How does a small protein grip a helical surface where greasy side chains lie among charged ones? It has to cover the nonpolar patches without stranding a charge or crowding the fit. That is the problem posed by this spectrin repeat-containing domain protein from Strongyloidea, faced here by a 70-residue minibinder.

Target sequence: MQRHDEFVHGMRAVEKQVAELCREAERLWTAFPNTREHLEVRKMDMEEQLKDILEGTRRHHERLQHMESLQAYFQEYRELMQWMKAMQATMTSEQLPRDVVGCEALARRHDEYNVEMQGRKSHIDEFTRQGKQMIQAGHVLSQEIGEKVR

Starting binder: MTDEEFDRAVDELERRATPEQRPYIRRLRRLSKRLVRPLERLGGPSEASRAFASRLRRAVVALLAEVVRQ

Folding the sequences together gives this model.
Amino acid sequence: MQRHDEFVHGMRAVEKQVAELCREAERLWTAFPNTREHLEVRKMDMEEQLKDILEGTRRHHERLQHMESLQAYFQEYRELMQWMKAMQATMTSEQLPRDVVGCEALARRHDEYNVEMQGRKSHIDEFTRQGKQMIQAGHVLSQEIGEKVR
Amino acid sequence: MTDEEFDRAVDELERRATPEQRPYIRRLRRLSKRLVRPLERLGGPSEASRAFASRLRRAVVALLAEVVRQ
């Protein structure tokens, strides 16, 4: 989000400078009209270059946003994997309860773990819809989740 | 075109220019440099960003050269 806000601000700054440069070129054109035909060709060339610059900058930003989405997905995937490993270790290391109160406490703790797991899965599923390559990485993640949630 | 090449070309054009032309040359130089900085910030150190800056500089020099030719 912060990088998107910085891009919007920076893009507005570029657009503002482009407009100012175009206005100054028009002043030059008006002030020296005796070579109007040649200046018109050069002004048109400059305007085309500025248009290409704006379009190229926008495409570059879209590429950076895509890379950021992939990096965010891998970061969440890594965190989910770490959490599942910790959960598995916790569940396999717990001692068997000796009474009804202990059994009920264990069951409540497992229920809490399951609720948290479903919340994290929902976040991963959302990002998976946005990333084609990460669908296959989510395939590995989904496979591990199925084993642990059973 | 590098920033140094741009400055040298514009310095030569300003030297050849009439007093009436020089303020326009100075303003276009200033505006061109002000545009390059945010472009480099947005694009980062990439071949595309350098190509954009180079094309802008060439276009500005060509425009100014046409004015001074008179």

Nothing here is measured at the bench: all structures and effects on binding come from a model. The binder meets the target mainly through its second and third helices. Each step applies mutations to the incumbent, the best binder so far.

Does Arg27→Asn + Leu35→Trp at least match the incumbent?

Prediction: No, it falls short, and the model cannot place it reliably. In the second helix, Arg27 gives up a salt bridge to target Glu24, while a bulky ring replaces the leucine lying against target Val14, Gln17 and Val18. Either could be responsible.

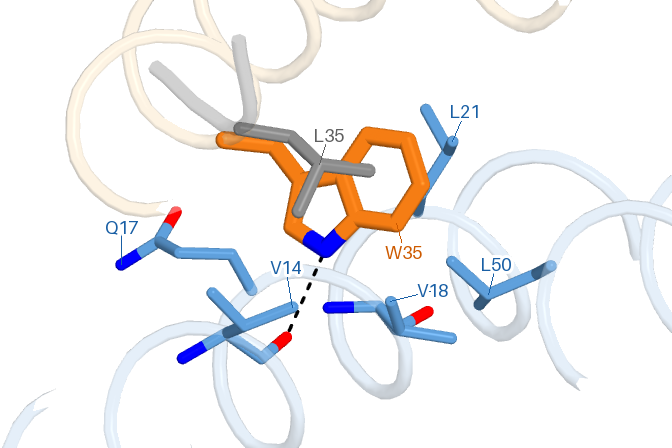
Leu35→Trp beside target Val14, Gln17 and Val18, with the old side chain gray, the new one orange and target residues blue. Throughout, dashed lines are the polar contacts of just the one model drawn; the text counts only contacts that most of the models share.

What does Ala59→Ile do to the interaction?

Prediction: It loosens it. This third-helix alanine touches target Met46. A branched side chain may be hard to accommodate here, but with no dependable model of the complex, that remains a guess.

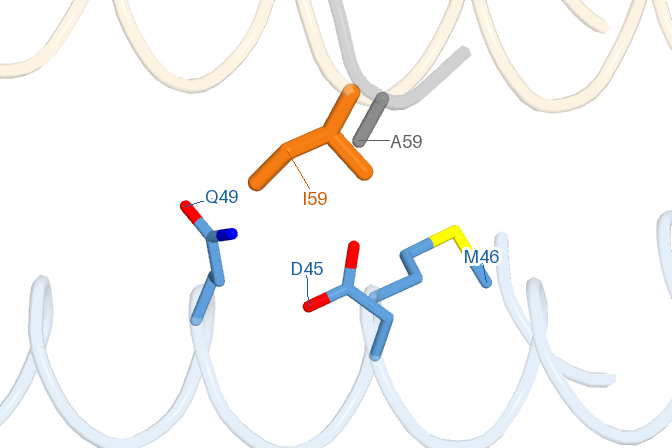
Ala59→Ile near target Asp45, Met46 and Gln49.

Should Glu20→Phe + Tyr24→Val + Leu42→Gln bind worse than the incumbent?

Prediction: Yes, far worse, with no clear binding position. Binder Glu20 only grazes target Phe32, but Tyr24 covers target Arg27, Leu28, Ala31 and Phe32, and Leu42 sits among target Phe7, Gly10, Met11 and Thr57. Shrinking the tyrosine and making the leucine polar could weaken both ends of the interface.

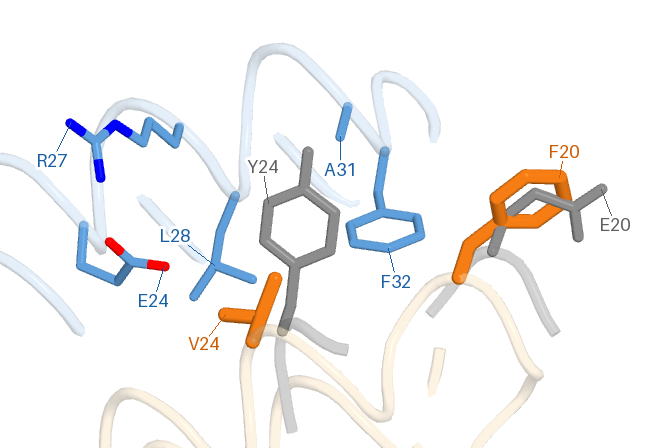
Tyr24→Val and Glu20→Phe with target Arg27, Leu28, Ala31 and Phe32.

What happens to binding with Arg27→Trp?

Prediction: It decreases sharply, and no convincing complex emerges. Tryptophan offers a broad surface but no positive charge for target Glu24. Together with the asparagine variant, this suggests that the salt bridge matters.

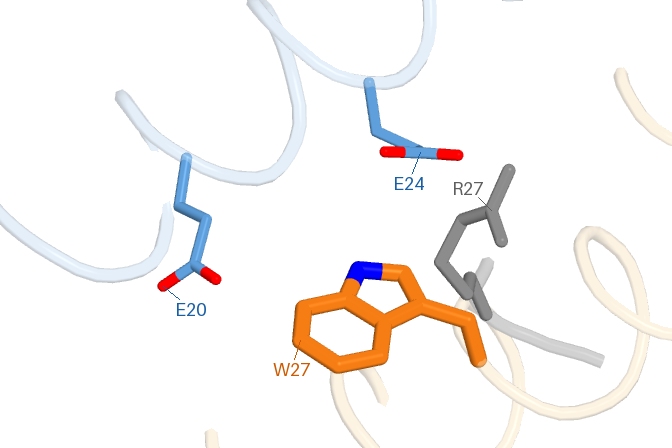
Arg27→Trp beside target Glu20 and Glu24.

Would Arg34→Glu outcompete the incumbent?

Prediction: Yes, plausibly, and it becomes the incumbent. The second-helix arginine lies against target Gln17 and pairs with target Glu20, whereas glutamate merely brushes Gln17. The contacts do not explain the gain, but this salt bridge appears dispensable.

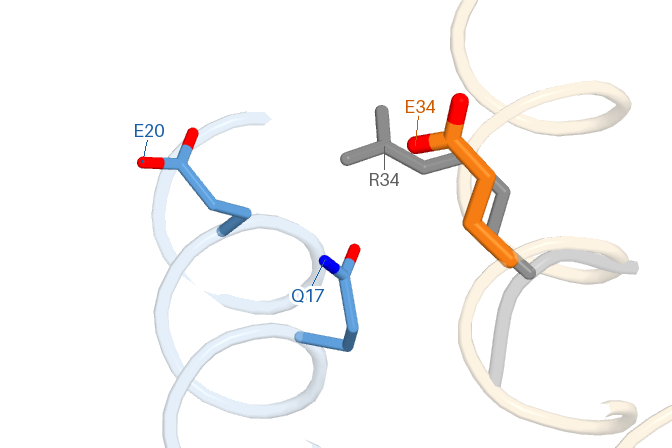
Arg34→Glu beside target Gln17 and Glu20.

With Glu34 in place, is Ala59→Ile at least as good as the incumbent?

Prediction: No, it falls far short. Isoleucine keeps target Met46 and reaches Gln49, and binder Glu66 gains a salt bridge to target Arg42. However, binder Leu63 loses target Leu28 and Arg42, and Glu66 loses target His38. In this setting, the extra bulk seems to disturb packing farther along the helix.

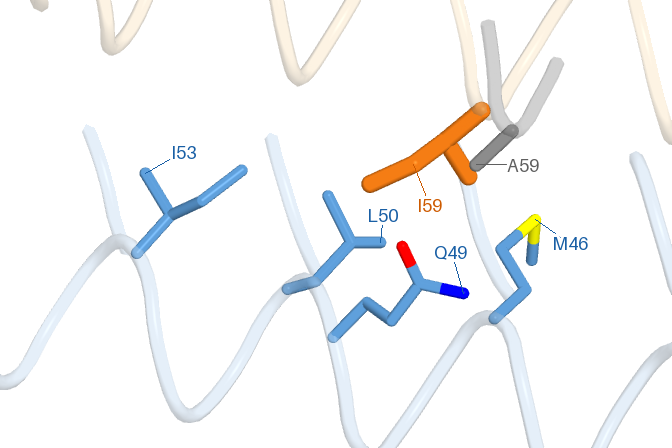
Ala59→Ile among target Met46, Gln49, Leu50 and Ile53.

How does Glu20→Arg + Gln70→Ser affect the interaction?

Prediction: It tightens it, and both mutations are carried forward. Binder Arg20 rests on target Phe32, which glutamate hardly reached, and arginine's flat, charged tip suits an aromatic ring. The terminal serine touches target Thr35 as glutamine did, while binder Leu56 picks up target Leu21. Neither mutation can be credited separately.

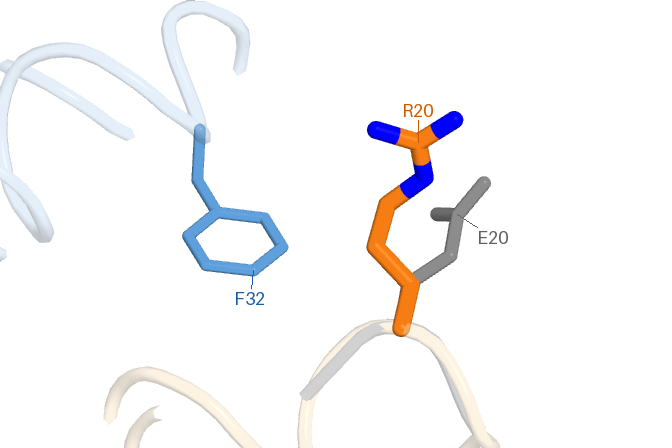
Glu20→Arg beside target Phe32.

Should we expect Pro38→Ala to bind worse than the incumbent?

Prediction: No, about the same, so proline stays. Both small side chains touch target Val14 from the second helix. Elsewhere, gains and losses may cancel: binder Leu39 reaches Val14 and Glu66 pairs with target Arg42, but binder Leu56 leaves target Leu21 and Ile53.

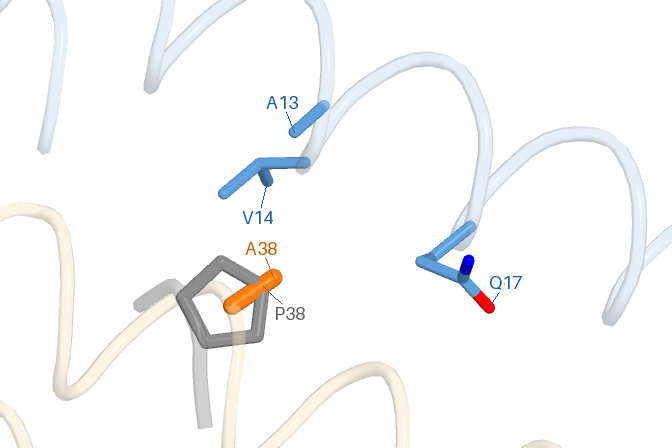
Pro38→Ala near target Ala13, Val14 and Gln17.

If Glu34→Leu + Leu42→Phe + Ala59→Leu is introduced, what happens to binding?

Prediction: It drops steeply. Binder Leu34 scarcely meets target Gln17, and Phe42 keeps target Phe7 and Gly10 but loses Met11. Binder Leu59 spreads from target Met46 to Gln49 and Leu50, while binder Arg55 loses its hydrogen bond to Gln49. The larger nonpolar side chains may be displacing useful contacts.

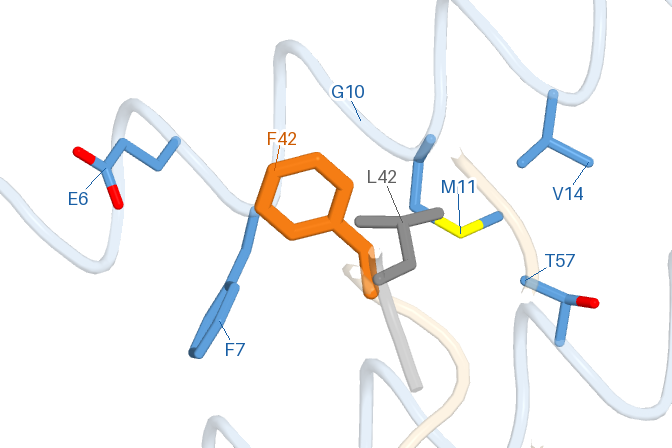
Leu42→Phe with target Phe7, Gly10 and Met11.

Would Tyr24→Lys + Leu39→Tyr + Glu66→Asp beat the incumbent to the target?

Prediction: No, it would probably lose by a wide margin, and its placement is uncertain. Lysine removes the ring covering target Leu28 and Phe32 and brings positive charge near target Arg27. Tyrosine enlarges a side chain touching target Ile53, and aspartate shortens one touching target His38, Leu39 and Arg42. Their effects cannot be separated.

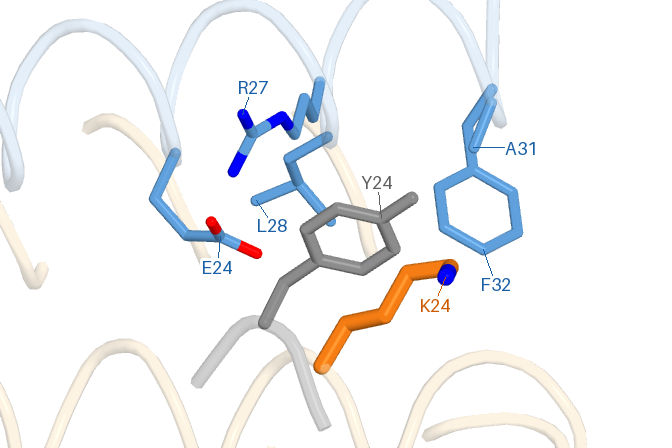
Tyr24→Lys near target Arg27, Leu28 and Phe32.

Does Tyr24→His + Ala59→Ile + Glu66→Asp reach the bar set by the incumbent?

Prediction: Yes, and it surpasses it, so all three are adopted. Histidine keeps a ring against target Leu28 and Phe32 and adds a hydrogen bond to target Glu24. Binder Asp66 forms a salt bridge with target Arg42. Binder Ile59 now lies against target Arg42, Asp45 and Met46, rather than extending toward Gln49. Since isoleucine was unfavorable alone, its fit apparently depends on the other changes around it.

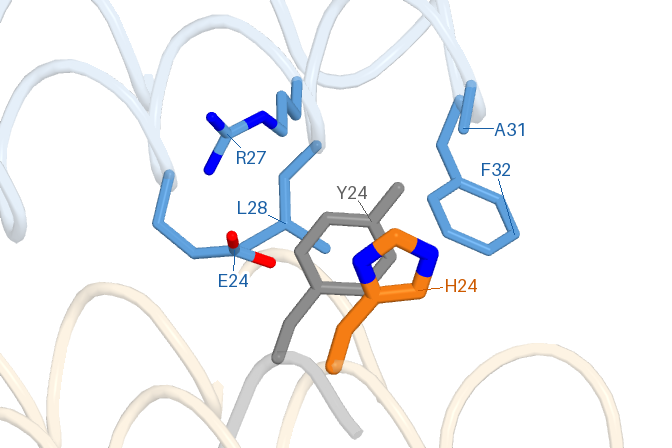
Tyr24→His with target Glu24, Leu28 and Phe32.

What does Phe52→Lys do to the interaction?

Prediction: It loosens it greatly. The third-helix phenylalanine lies against target Gln49 and Ile53. Lysine touches Ile53 and Thr57, but probably pays a price for bringing charge onto a largely nonpolar patch. Binder Leu39 and Leu56 also lose target Val14 and Leu21, respectively, and the Arg27 residues of the two chains come close enough to repel.

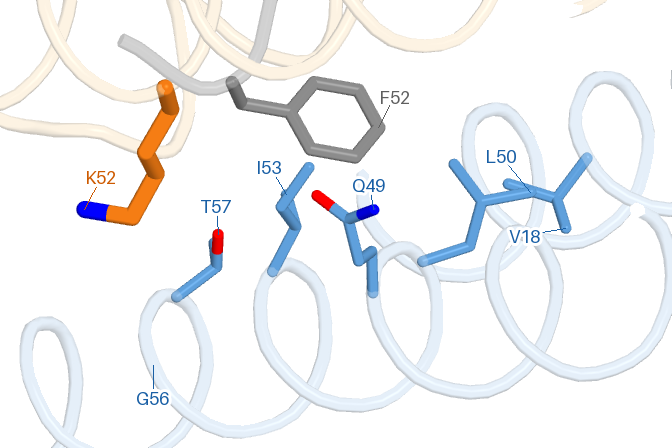
Phe52→Lys near target Gln49, Ile53 and Thr57.

Is Pro38→Trp + Ala62→Tyr + Asp66→Tyr likely to bind worse than the incumbent?

Prediction: Yes, much worse, with no trustworthy arrangement of the two chains. Large rings replace the compact proline against target Ala13 and Val14 and the alanine against target Arg42. Asp66's salt bridge goes too. Crowding and lost charge pairing are both plausible causes.

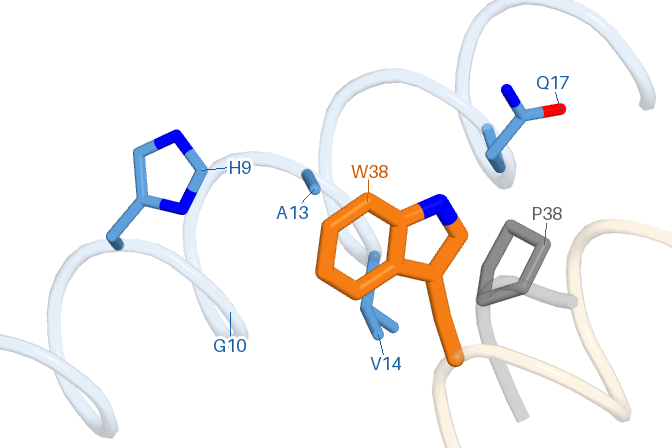
Pro38→Trp near target Gly10, Ala13 and Val14.

Where does Leu28→Phe + Ala62→Gly + Leu63→Met leave binding?

Prediction: About where it was, and the incumbent stays. Binder Phe28 extends from target Glu24 to Leu21, Ala25 and Leu28, while Met63 adds target Ala25, Lys43 and Met46. Against that, Gly62 all but loses target Arg42, and binder His24 and Leu31 lose their hydrogen bonds. Broader contact need not mean a better design.

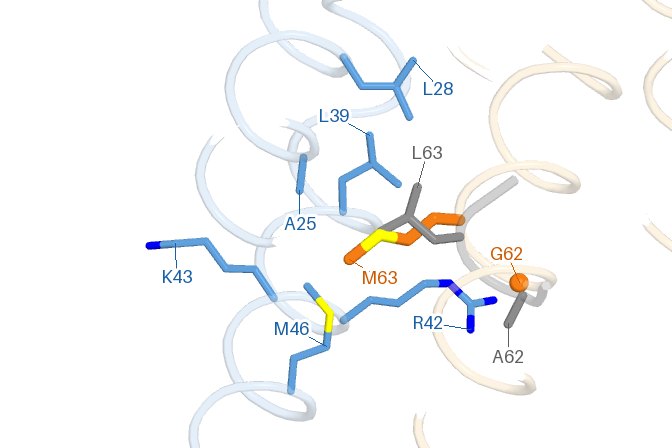
Leu63→Met and Ala62→Gly with target Leu39, Arg42 and Met46.

Would Leu31→Ala + Glu34→Arg + Leu63→Met outcompete the incumbent?

Prediction: Plausibly not; they look evenly matched, so nothing is adopted. Alanine gives up most of the leucine's contact with target Glu20 and Leu21. Binder Arg34 swaps a hydrogen bond to target Gln17 for a salt bridge to target Glu20, and Met63 adds target Met46. These exchanges may offset one another.

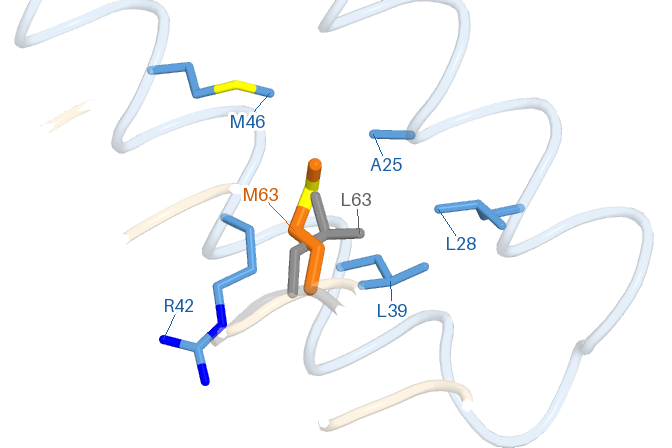
Leu63→Met among target Leu39, Arg42 and Met46.

Is Leu31→Phe + Leu42→Arg + Phe52→Tyr at least the incumbent's equal?

Prediction: No, it falls well short, and the binder shifts on the target. Binder Phe31 still covers target Glu20 and Leu21, and Tyr52 hydrogen-bonds to target Gln17. Binder Arg42, however, finds no stable partner where leucine touched target Gly10, Met11, Val14 and Thr57. Losing that nonpolar contact is a likely contributor, though it is not tested alone.

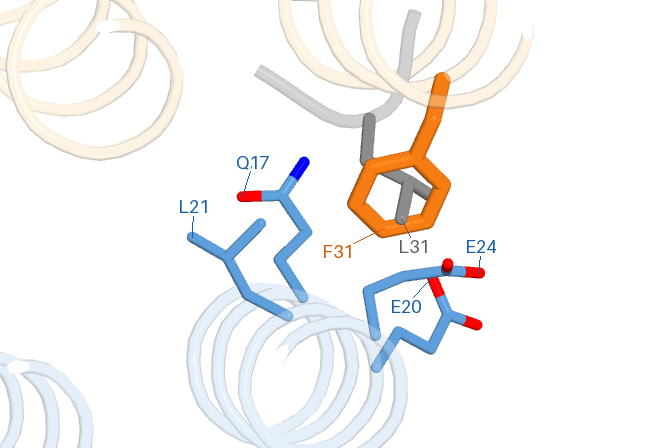
Leu31→Phe beside target Gln17, Glu20, Leu21 and Glu24.

How does Pro38→Ala + Ser54→Gly change the interaction?

Prediction: It weakens it substantially, so the incumbent stands. Alanine keeps target Val14 but loses Ala13, and binder position 54 has no lasting target contact either way. Glycine may destabilize the third helix. Still, the earlier neutral result for Pro38→Ala came from a different incumbent, so glycine cannot take sole blame.

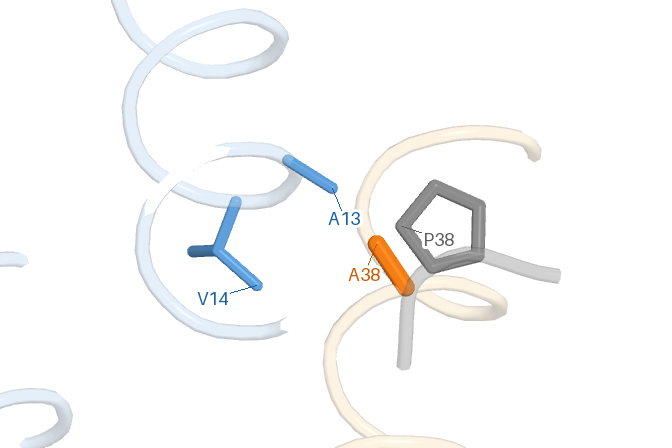
Pro38→Ala beside target Ala13 and Val14.

The best design overall carries Glu20→Arg + Tyr24→His + Arg34→Glu + Ala59→Ile + Glu66→Asp + Gln70→Ser. It is predicted to bind far better than the start, with a confidently modelled interface.

Final binder: MTDEEFDRAVDELERRATPRQRPHIRRLRRLSKELVRPLERLGGPSEASRAFASRLRRIVVALLADVVRS

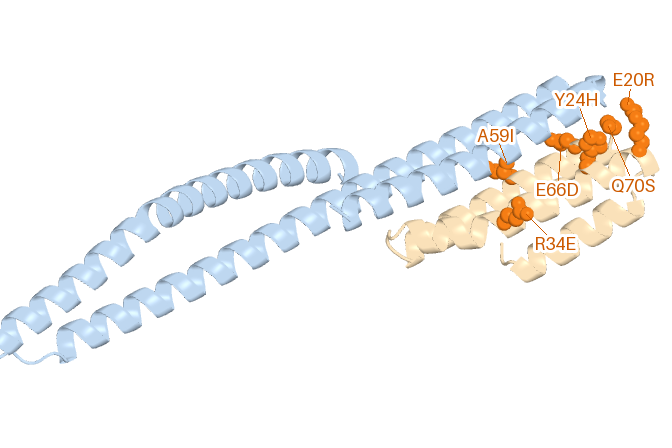
The final complex, with the target pale blue, the binder pale orange and side chains that differ from the start shown as orange spheres.

So what does this target want? The predictions favor a nonpolar core: binder Leu42 against target Met11 and Val14, Phe52 against target Ile53, and a compact residue at binder position 38. Binder Leu31, Leu35, Leu39, Leu56, Leu63 and Val67 fill out that surface, with some latitude at 28, 31 and 63.

Around the core, they favor binder Arg27 and His24 meeting target Glu24, binder Arg20 on target Phe32, binder Glu34 by target Gln17, and binder Asp66 paired with target Arg42. Ile59 is favored only in combination, and several of these preferences rest on grouped mutations.

The predictions argue against removing binder Arg27's charge or putting lysine at 52. More tentatively, they disfavor polar side chains at 42, losing the ring at 24, large aromatics at 35, 38 and 39, and glycine at 54.